User: The target is an Mnd1 HTH domain-containing protein from Halobacteria: MPGPETSDRDVDILRYVRLRPEPFATARDIEPKTSVGYKQTRNRLDDLVEKGLLNVEKVGTVNVYWLSDEGKRAVADSDQC

The starting nanobody, numbered sequentially along its chain, is: QVQLVETGGGLVQPGGSLKLSCAASGSISRIYEMGWYRQAPGKQRELVATMARNGRIISEDSVKGRFTISRDNAKNTVYLQMNSLKPEDTAVYYCNAQKLSYDDPKYWGQGTQVTVSS

Computed backbone of the complex, before any changes:
């Protein structure tokens, strides 16, 4: 992943999470939008959690992600550009 | 607060075309993103295509090249031109609008039925 700044790729993932009809996503939900496999998709989602842009909770054996307040602001700021 | 009205649905043969329209009214001044979602019987609602005020488009891979989203920002209206329709495109199509602020809810239309059958 790029350095500490939010990349265009990061914002694209956050936007896909926002655009889901449901307020949450799994890596399987996002993988079709990333051009990479499941493991790399999960790694990117986990990186966004580390950056404070997504929240995560483990439900059974699967991580469930949703936008944090900061993630929501990042998408909104990007959409203005 | 924001009312969305879809028109243009109907019954069409495979390979046919339809154009959906969705007009927004009410507190519309801060609407930034408008788009289309669809829900087939027994399935979850899924994104079809959205367009931001600045022209950015996101669409599902399964409809790229066949569906074209466009907007008239002066009328706060979004369109979906659907070409080369297939039976798997059969669904209720819902208009969606989002304002710039995250704190505002997503707004949904009532839906318009599109049926593609031979």
């Amino acid at each position: 992943m790029p350095g500490p700044e939010t990349s265009d790729r990061d914002v694209d993932i956050l936007r896909y999470v926002r655009l889901r009809p449901e307020p949450f996503a799994t890596a399987r939900d996002i993988e079709p939008k990333t051009s990479v496999g499941y493991k790399q998709t999960r790694n990117r989602l986990d990186d966004l959690v580390e950056k404070g842009l997504l929240n995560v909770e483990k439900v059974g054996t699967v991580n469930v992600y949703w936008l944090s307040d900061e993630g929501k602001r990042a998408v909104a700021d990007s959409d203005q550009c | 607060q924001v009312q969305l009205v879809e028109t243009g649905g109907g019954l069409v043969q495979p390979g046919g075309s339809l154009k959906l329209s969705c007009a927004a009214s009410g507190s519309i001044s801060r609407i930034y993103e408008m788009g289309w979602y669809r829900q087939a019987p027994g399935k979850q609602r899924e994104l079809v295509a959205t367009m931001a005020r600045n022209g950015r488009i996101i669409s599902e891979d399964s409809v790229k090249g066949r569906f074209t989203i466009s907007r008239d920002n002066a009328k706060n209206t979004v369109y979906l031109q659907m070409n080369s329709l297939k039976p798997e495109d059969t669904a209720v199509y819902y208009c969606n609008a989002q304002k710039l602020s995250y704190d505002d809810p997503k707004y949904w239309g009532q839906g318009t039925q599109v049926t593609v059958s031979s």

How does it sit on the target?

Expert: Every structure and binding effect here is computed by a prediction model, not measured. The binder's Y32 and N54 hydrogen-bond to the backbone of target D79, with which binder R56 forms a salt bridge. Binder E33, Q98 and K106 engage target R18, while binder Y37, R45 and I58 cover a patch around target L19 and P21. Binder E60 pairs with target K33.

User: Characterise the binding outcome of L100→H in the binder's CDR3.

Expert: Predicted binding is essentially unchanged, so the starting design remains the baseline, the best design so far. Leucine rests against target Q80, and the more polar histidine does the same. That contact apparently does not need a purely hydrophobic side chain.

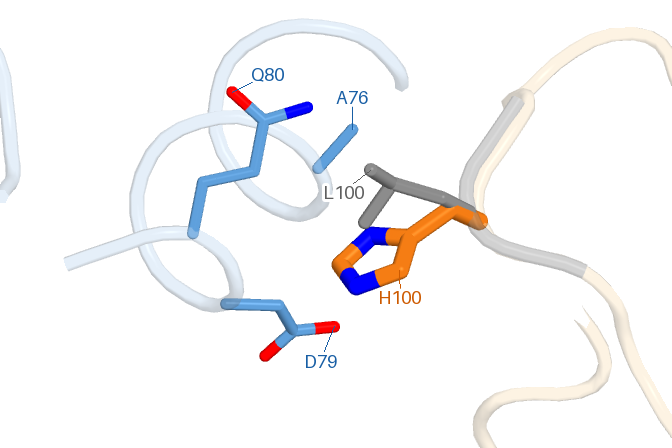
L100→H beside target A76, D79 and Q80, with the old side chain gray, the new one orange and target residues blue. In every panel, a dashed line is a polar contact in that particular model; a bond that most other predictions lack is treated as absent in the text.

User: What verdict would you give N54→Y in CDR2?

Expert: Unfavourable; predicted binding goes down. Asparagine hydrogen-bonds to the backbone of target D79, and the tyrosine variant cannot be placed reliably. A large ring may be unable to reproduce that short polar link.

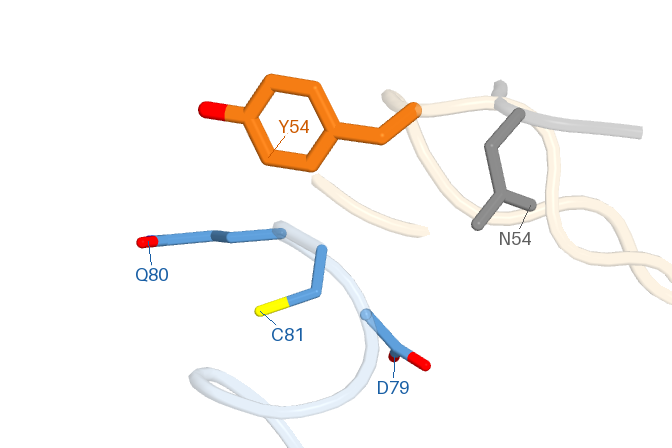
N54→Y with target D79, Q80 and C81.

User: Is Q98→W, in CDR3, a stronger binder than the baseline, or a weaker one?

Expert: A weaker one, by prediction. Glutamine hydrogen-bonds to target R18, while with tryptophan the binding arrangement is uncertain. The indole may simply be too bulky here.

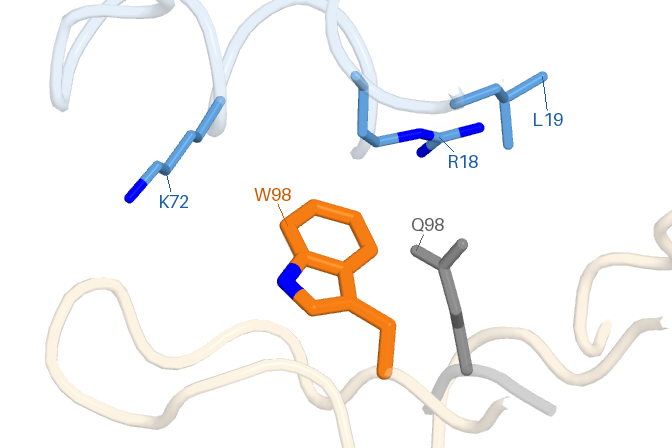
Q98→W with target R18, L19 and K72.

User: How would you characterise Y32→K in CDR1?

Expert: Modelled binding is impaired. Tyrosine lies against target D79 and hydrogen-bonds to its backbone. Lysine might seem a natural partner for aspartate, but it yields no dependable pose, suggesting that charge cannot replace the tyrosine's shape and hydrogen bond.

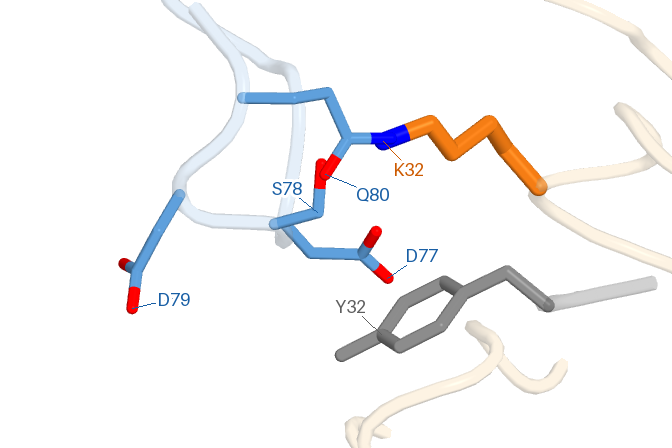
Y32→K with target D77, S78, D79 and Q80.

User: What is the verdict on K106→D in CDR3?

Expert: Strongly unfavourable; computed binding falls a long way. Lysine donates hydrogen bonds to the backbone of target R18 and R20. Aspartate is shorter and cannot donate them, which may be why the variant finds no clear placement. Nearby arginines do not guarantee that an acid will suit.

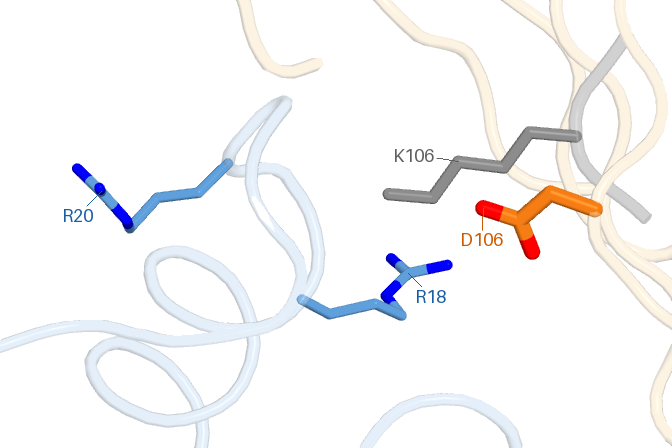
K106→D with target R18 and R20.

User: Does I57→T in CDR2 make a stronger binder or a weaker one?

Expert: A weaker one is predicted. Isoleucine has no consistent contact with the target and the variant's pose is unresolved, so the contacts do not explain the loss.

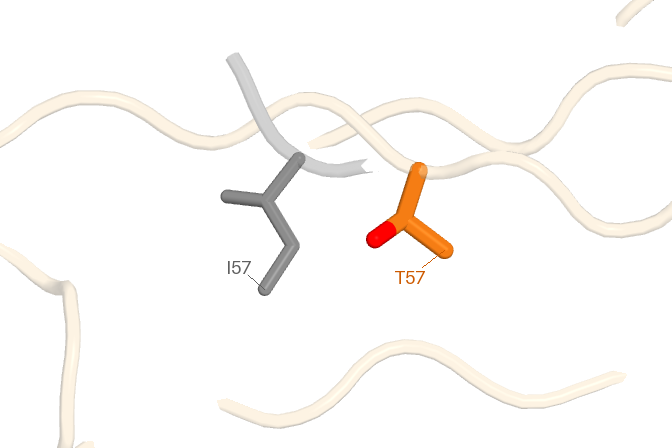
I57→T, with no target residue near enough to draw.

User: Characterise the outcome of K106→Q.

Expert: Predicted binding is severely impaired, and no trustworthy pose emerges. Since neutral glutamine fares badly too, aspartate's negative charge is unlikely to be the whole explanation. Bonding to the backbone of target R18 and R20 probably depends on lysine's reach and ammonium group.

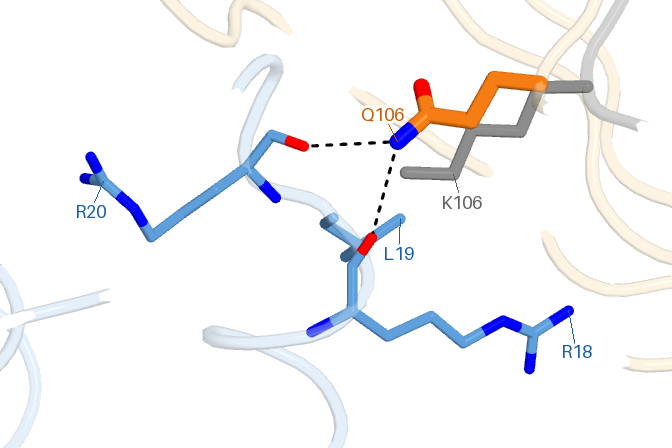
K106→Q with target R18, L19 and R20.

User: How would you judge L100→W?

Expert: Neutral; modelled binding is about flat, and leucine stays. Tryptophan keeps the contact with target Q80 and also reaches A76. Elsewhere, binder N54 settles against target D79 while binder I58 leaves target Y16, so gains and losses may cancel.

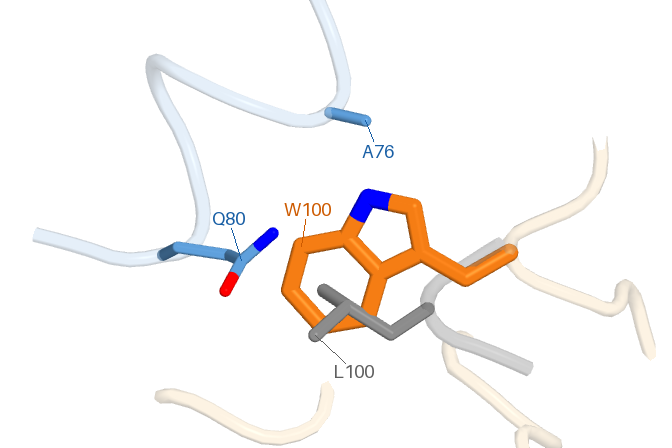
L100→W with target A76 and Q80.

User: Is R53→K in CDR2 stronger or weaker than the baseline?

Expert: Neither; it is expected to bind about equally, and the baseline is still the starting design. Neither residue holds a steady target contact, and the change preserves the positive charge.

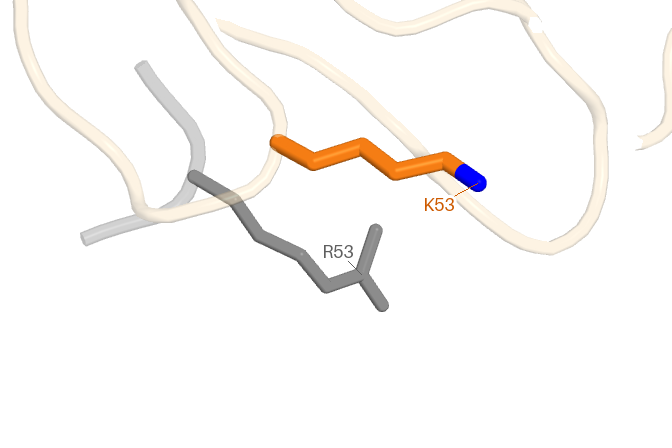
R53→K, with no target residue close enough to show.

User: Describe the binding outcome of I58→R in CDR2.

Expert: Computed binding is greatly impaired. Isoleucine nestles against target R15, Y16 and L19, whereas the variant has no well-defined pose. A long, positive side chain plausibly spoils that nonpolar packing and repels target R15.

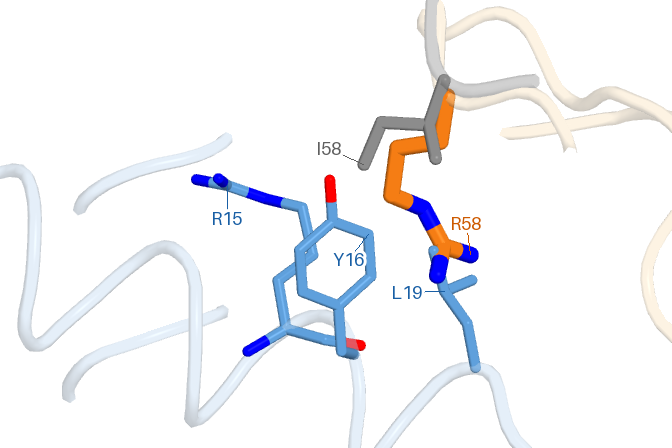
I58→R laid onto the earlier design's pose, with target R15, Y16 and L19.

User: What verdict does E33→R in CDR1 receive?

Expert: Strongly favourable; predicted binding rises sharply, and this becomes the baseline. Glutamate forms a salt bridge with target R18 and touches L19, but sits near the target's negative D79. Arginine turns that likely repulsion into a salt bridge, although it lies near the target's positive R15.

The surrounding contacts shift too. Binder Y32 gains a hydrogen bond to target R18 and contact with A76, and binder A52 meets target D79. Binder I58, L100 and Y102 lose their contacts with target Y16, Q80 and K72, respectively. The benefit may come from both the new charge pair and this rearrangement.

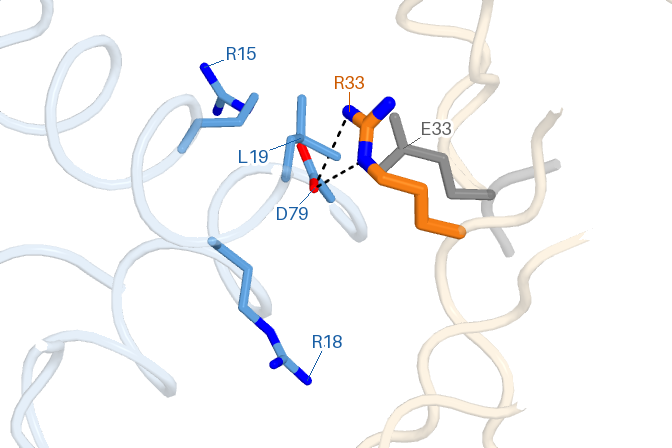
E33→R with target R15, R18, L19 and D79.

User: On this baseline, is L100→Y a stronger binder or a weaker one?

Expert: A much weaker one, as modelled. Leucine now rests on target A76, whereas tyrosine only grazes target R18. Binder Y32 loses its hold on target R18, A76 and Q80. New hydrogen bonds link binder Y32 to target D79 and binder D103 to target R18, and binder R33 touches target L19, but these apparently do not compensate.

Histidine and tryptophan are tolerated in the starting design, so rings are not ruled out in general. The cost more likely lies in disturbing the arrangement that accompanies binder R33.

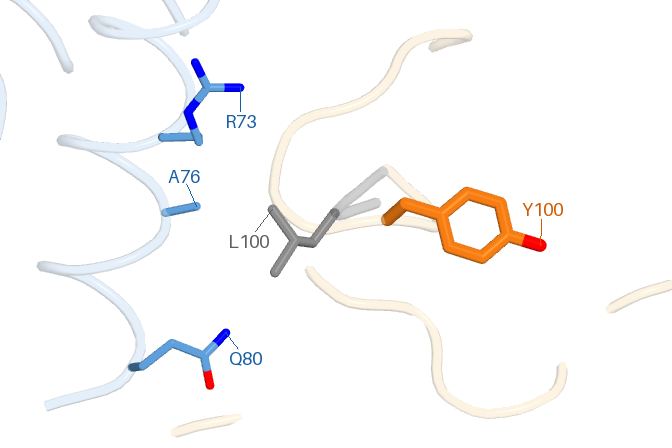
L100→Y with target R73, A76 and Q80.

User: Characterise the outcome of I58→T.

Expert: Predicted binding is badly impaired. In this baseline isoleucine lies along target R15, and with threonine the complex is poorly determined. Both a smaller polar residue and a larger charged one lose here, which points to a need for hydrophobic packing.

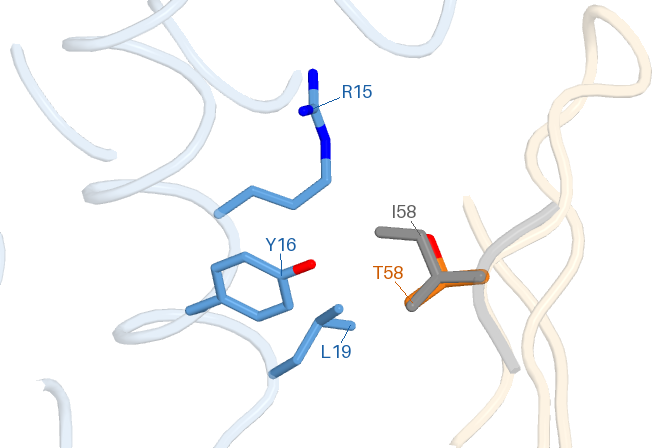
I58→T laid onto the earlier design's pose, with target R15, Y16 and L19.

User: What is your verdict on A52→N in CDR2?

Expert: Very unfavourable; computed binding drops steeply. Alanine fits against target D79, which asparagine hardly brushes. Binder Y32 again loses target R18, A76 and Q80, although binder R33 gains target L19 and binder Y102 regains target K72. The larger side chain may push the loops out of their close fit.

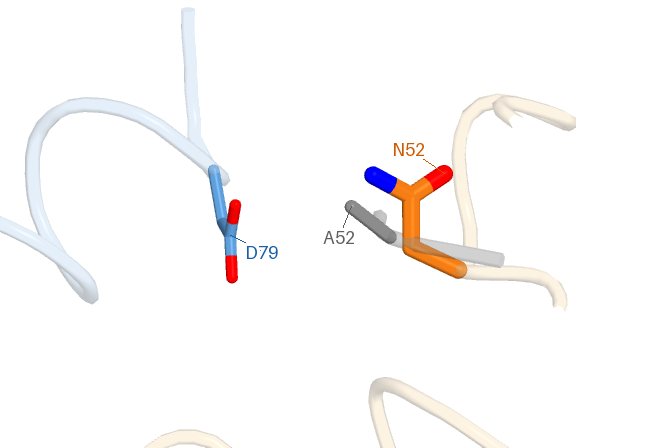
A52→N with target D79.

User: Which describes D104→N in CDR3, stronger or weaker?

Expert: Far weaker, by prediction. In the baseline, aspartate forms a salt bridge and a backbone hydrogen bond with target R18, and touches target K72. The variant cannot be positioned with confidence. Asparagine is similar in size but neutral, so the missing charge is the likely cause.

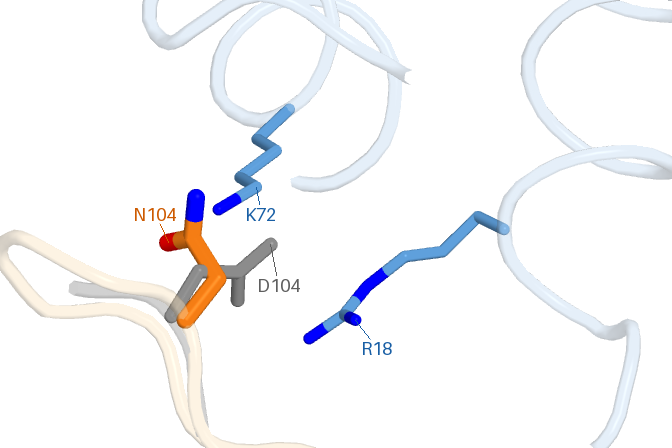
D104→N laid onto the earlier design's pose, with target R18 and K72.

User: How would you characterise P105→E in CDR3?

Expert: Modelled binding improves, and the change joins E33→R in the baseline. Proline and glutamate both only skim target R18 at this step, so direct contacts do not explain the gain. A freer backbone or a negative charge near that arginine might contribute.

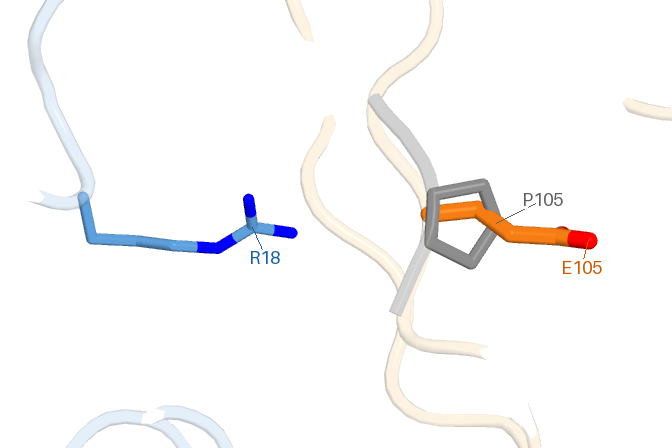
P105→E with target R18.

User: What verdict would you give Q98→L?

Expert: Favourable; predicted binding goes up, and the change is kept. In this baseline glutamine hydrogen-bonds to the backbone of target R18, and leucine instead packs against that residue. Binder N54 gains a hydrogen bond to the backbone of target D79, while binder L47 loses target L19 and binder R56 loses target R15 and S78.

Arginine's hydrocarbon stem offers a surface for nonpolar packing. Leucine may be the size to use it, where tryptophan seems too large.

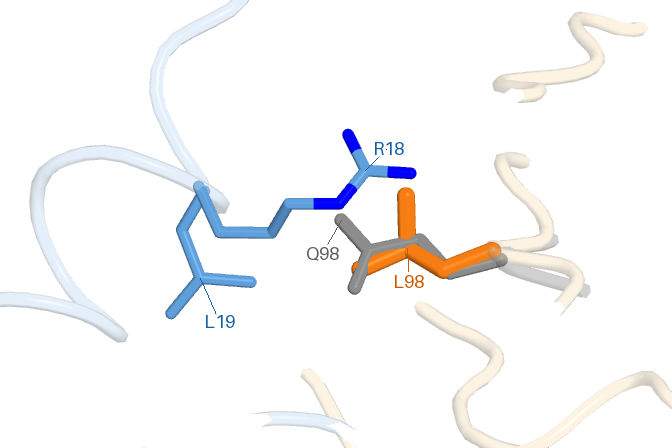
Q98→L with target R18 and L19.

User: Which design is best overall?

Expert: The one carrying E33→R, Q98→L and P105→E. It is predicted to bind far better than the start, with a confidently modelled interface.

Its sequence is: QVQLVETGGGLVQPGGSLKLSCAASGSISRIYRMGWYRQAPGKQRELVATMARNGRIISEDSVKGRFTISRDNAKNTVYLQMNSLKPEDTAVYYCNALKLSYDDEKYWGQGTQVTVSS

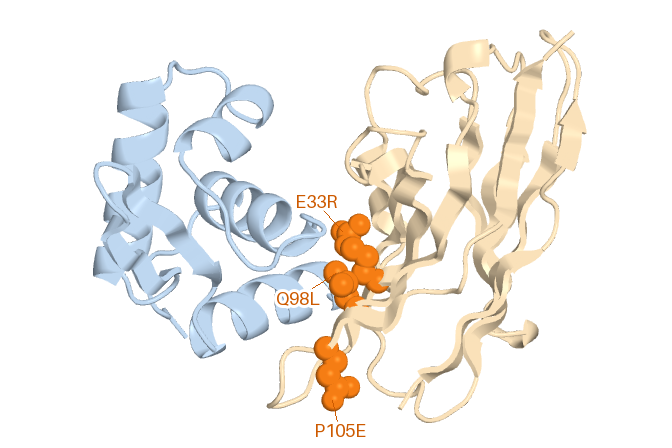
The whole final complex, with the target pale blue, the binder pale orange and side chains that differ from the start as orange spheres.

User: What does this target want from a binder?

Expert: The predictions favour a binder that grips two oppositely charged target residues, R18 and D79. Around target D79, they favour a positive partner at binder R33, a small residue at A52 and a compact hydrogen-bonding one at N54. Binder Y32 spans both regions, bonding to target R18 while lying against target A76, D79 and Q80.

Around target R18, they favour an acid at binder D104, a medium-sized hydrophobic residue at L98, glutamate over proline at 105, and a long lysine at 106 to reach the target's backbone. Hydrophobic binder I58 and L100 rest on target R15 and A76, respectively. Framework residues Y37, R45 and W108 cover target P21, and binder E60 pairs with target K33, though no step tests these.

In the binder, the predictions argue against extra bulk at 52 or 54, tryptophan at 98, lysine at 32, polar replacements at 57 or 58, neutralising D104 and replacing K106. With binder R33 present, they also disfavour tyrosine at 100. Charge appears to help when it suits the immediate neighbours, and to hurt when it displaces close packing or a bond to the target's backbone.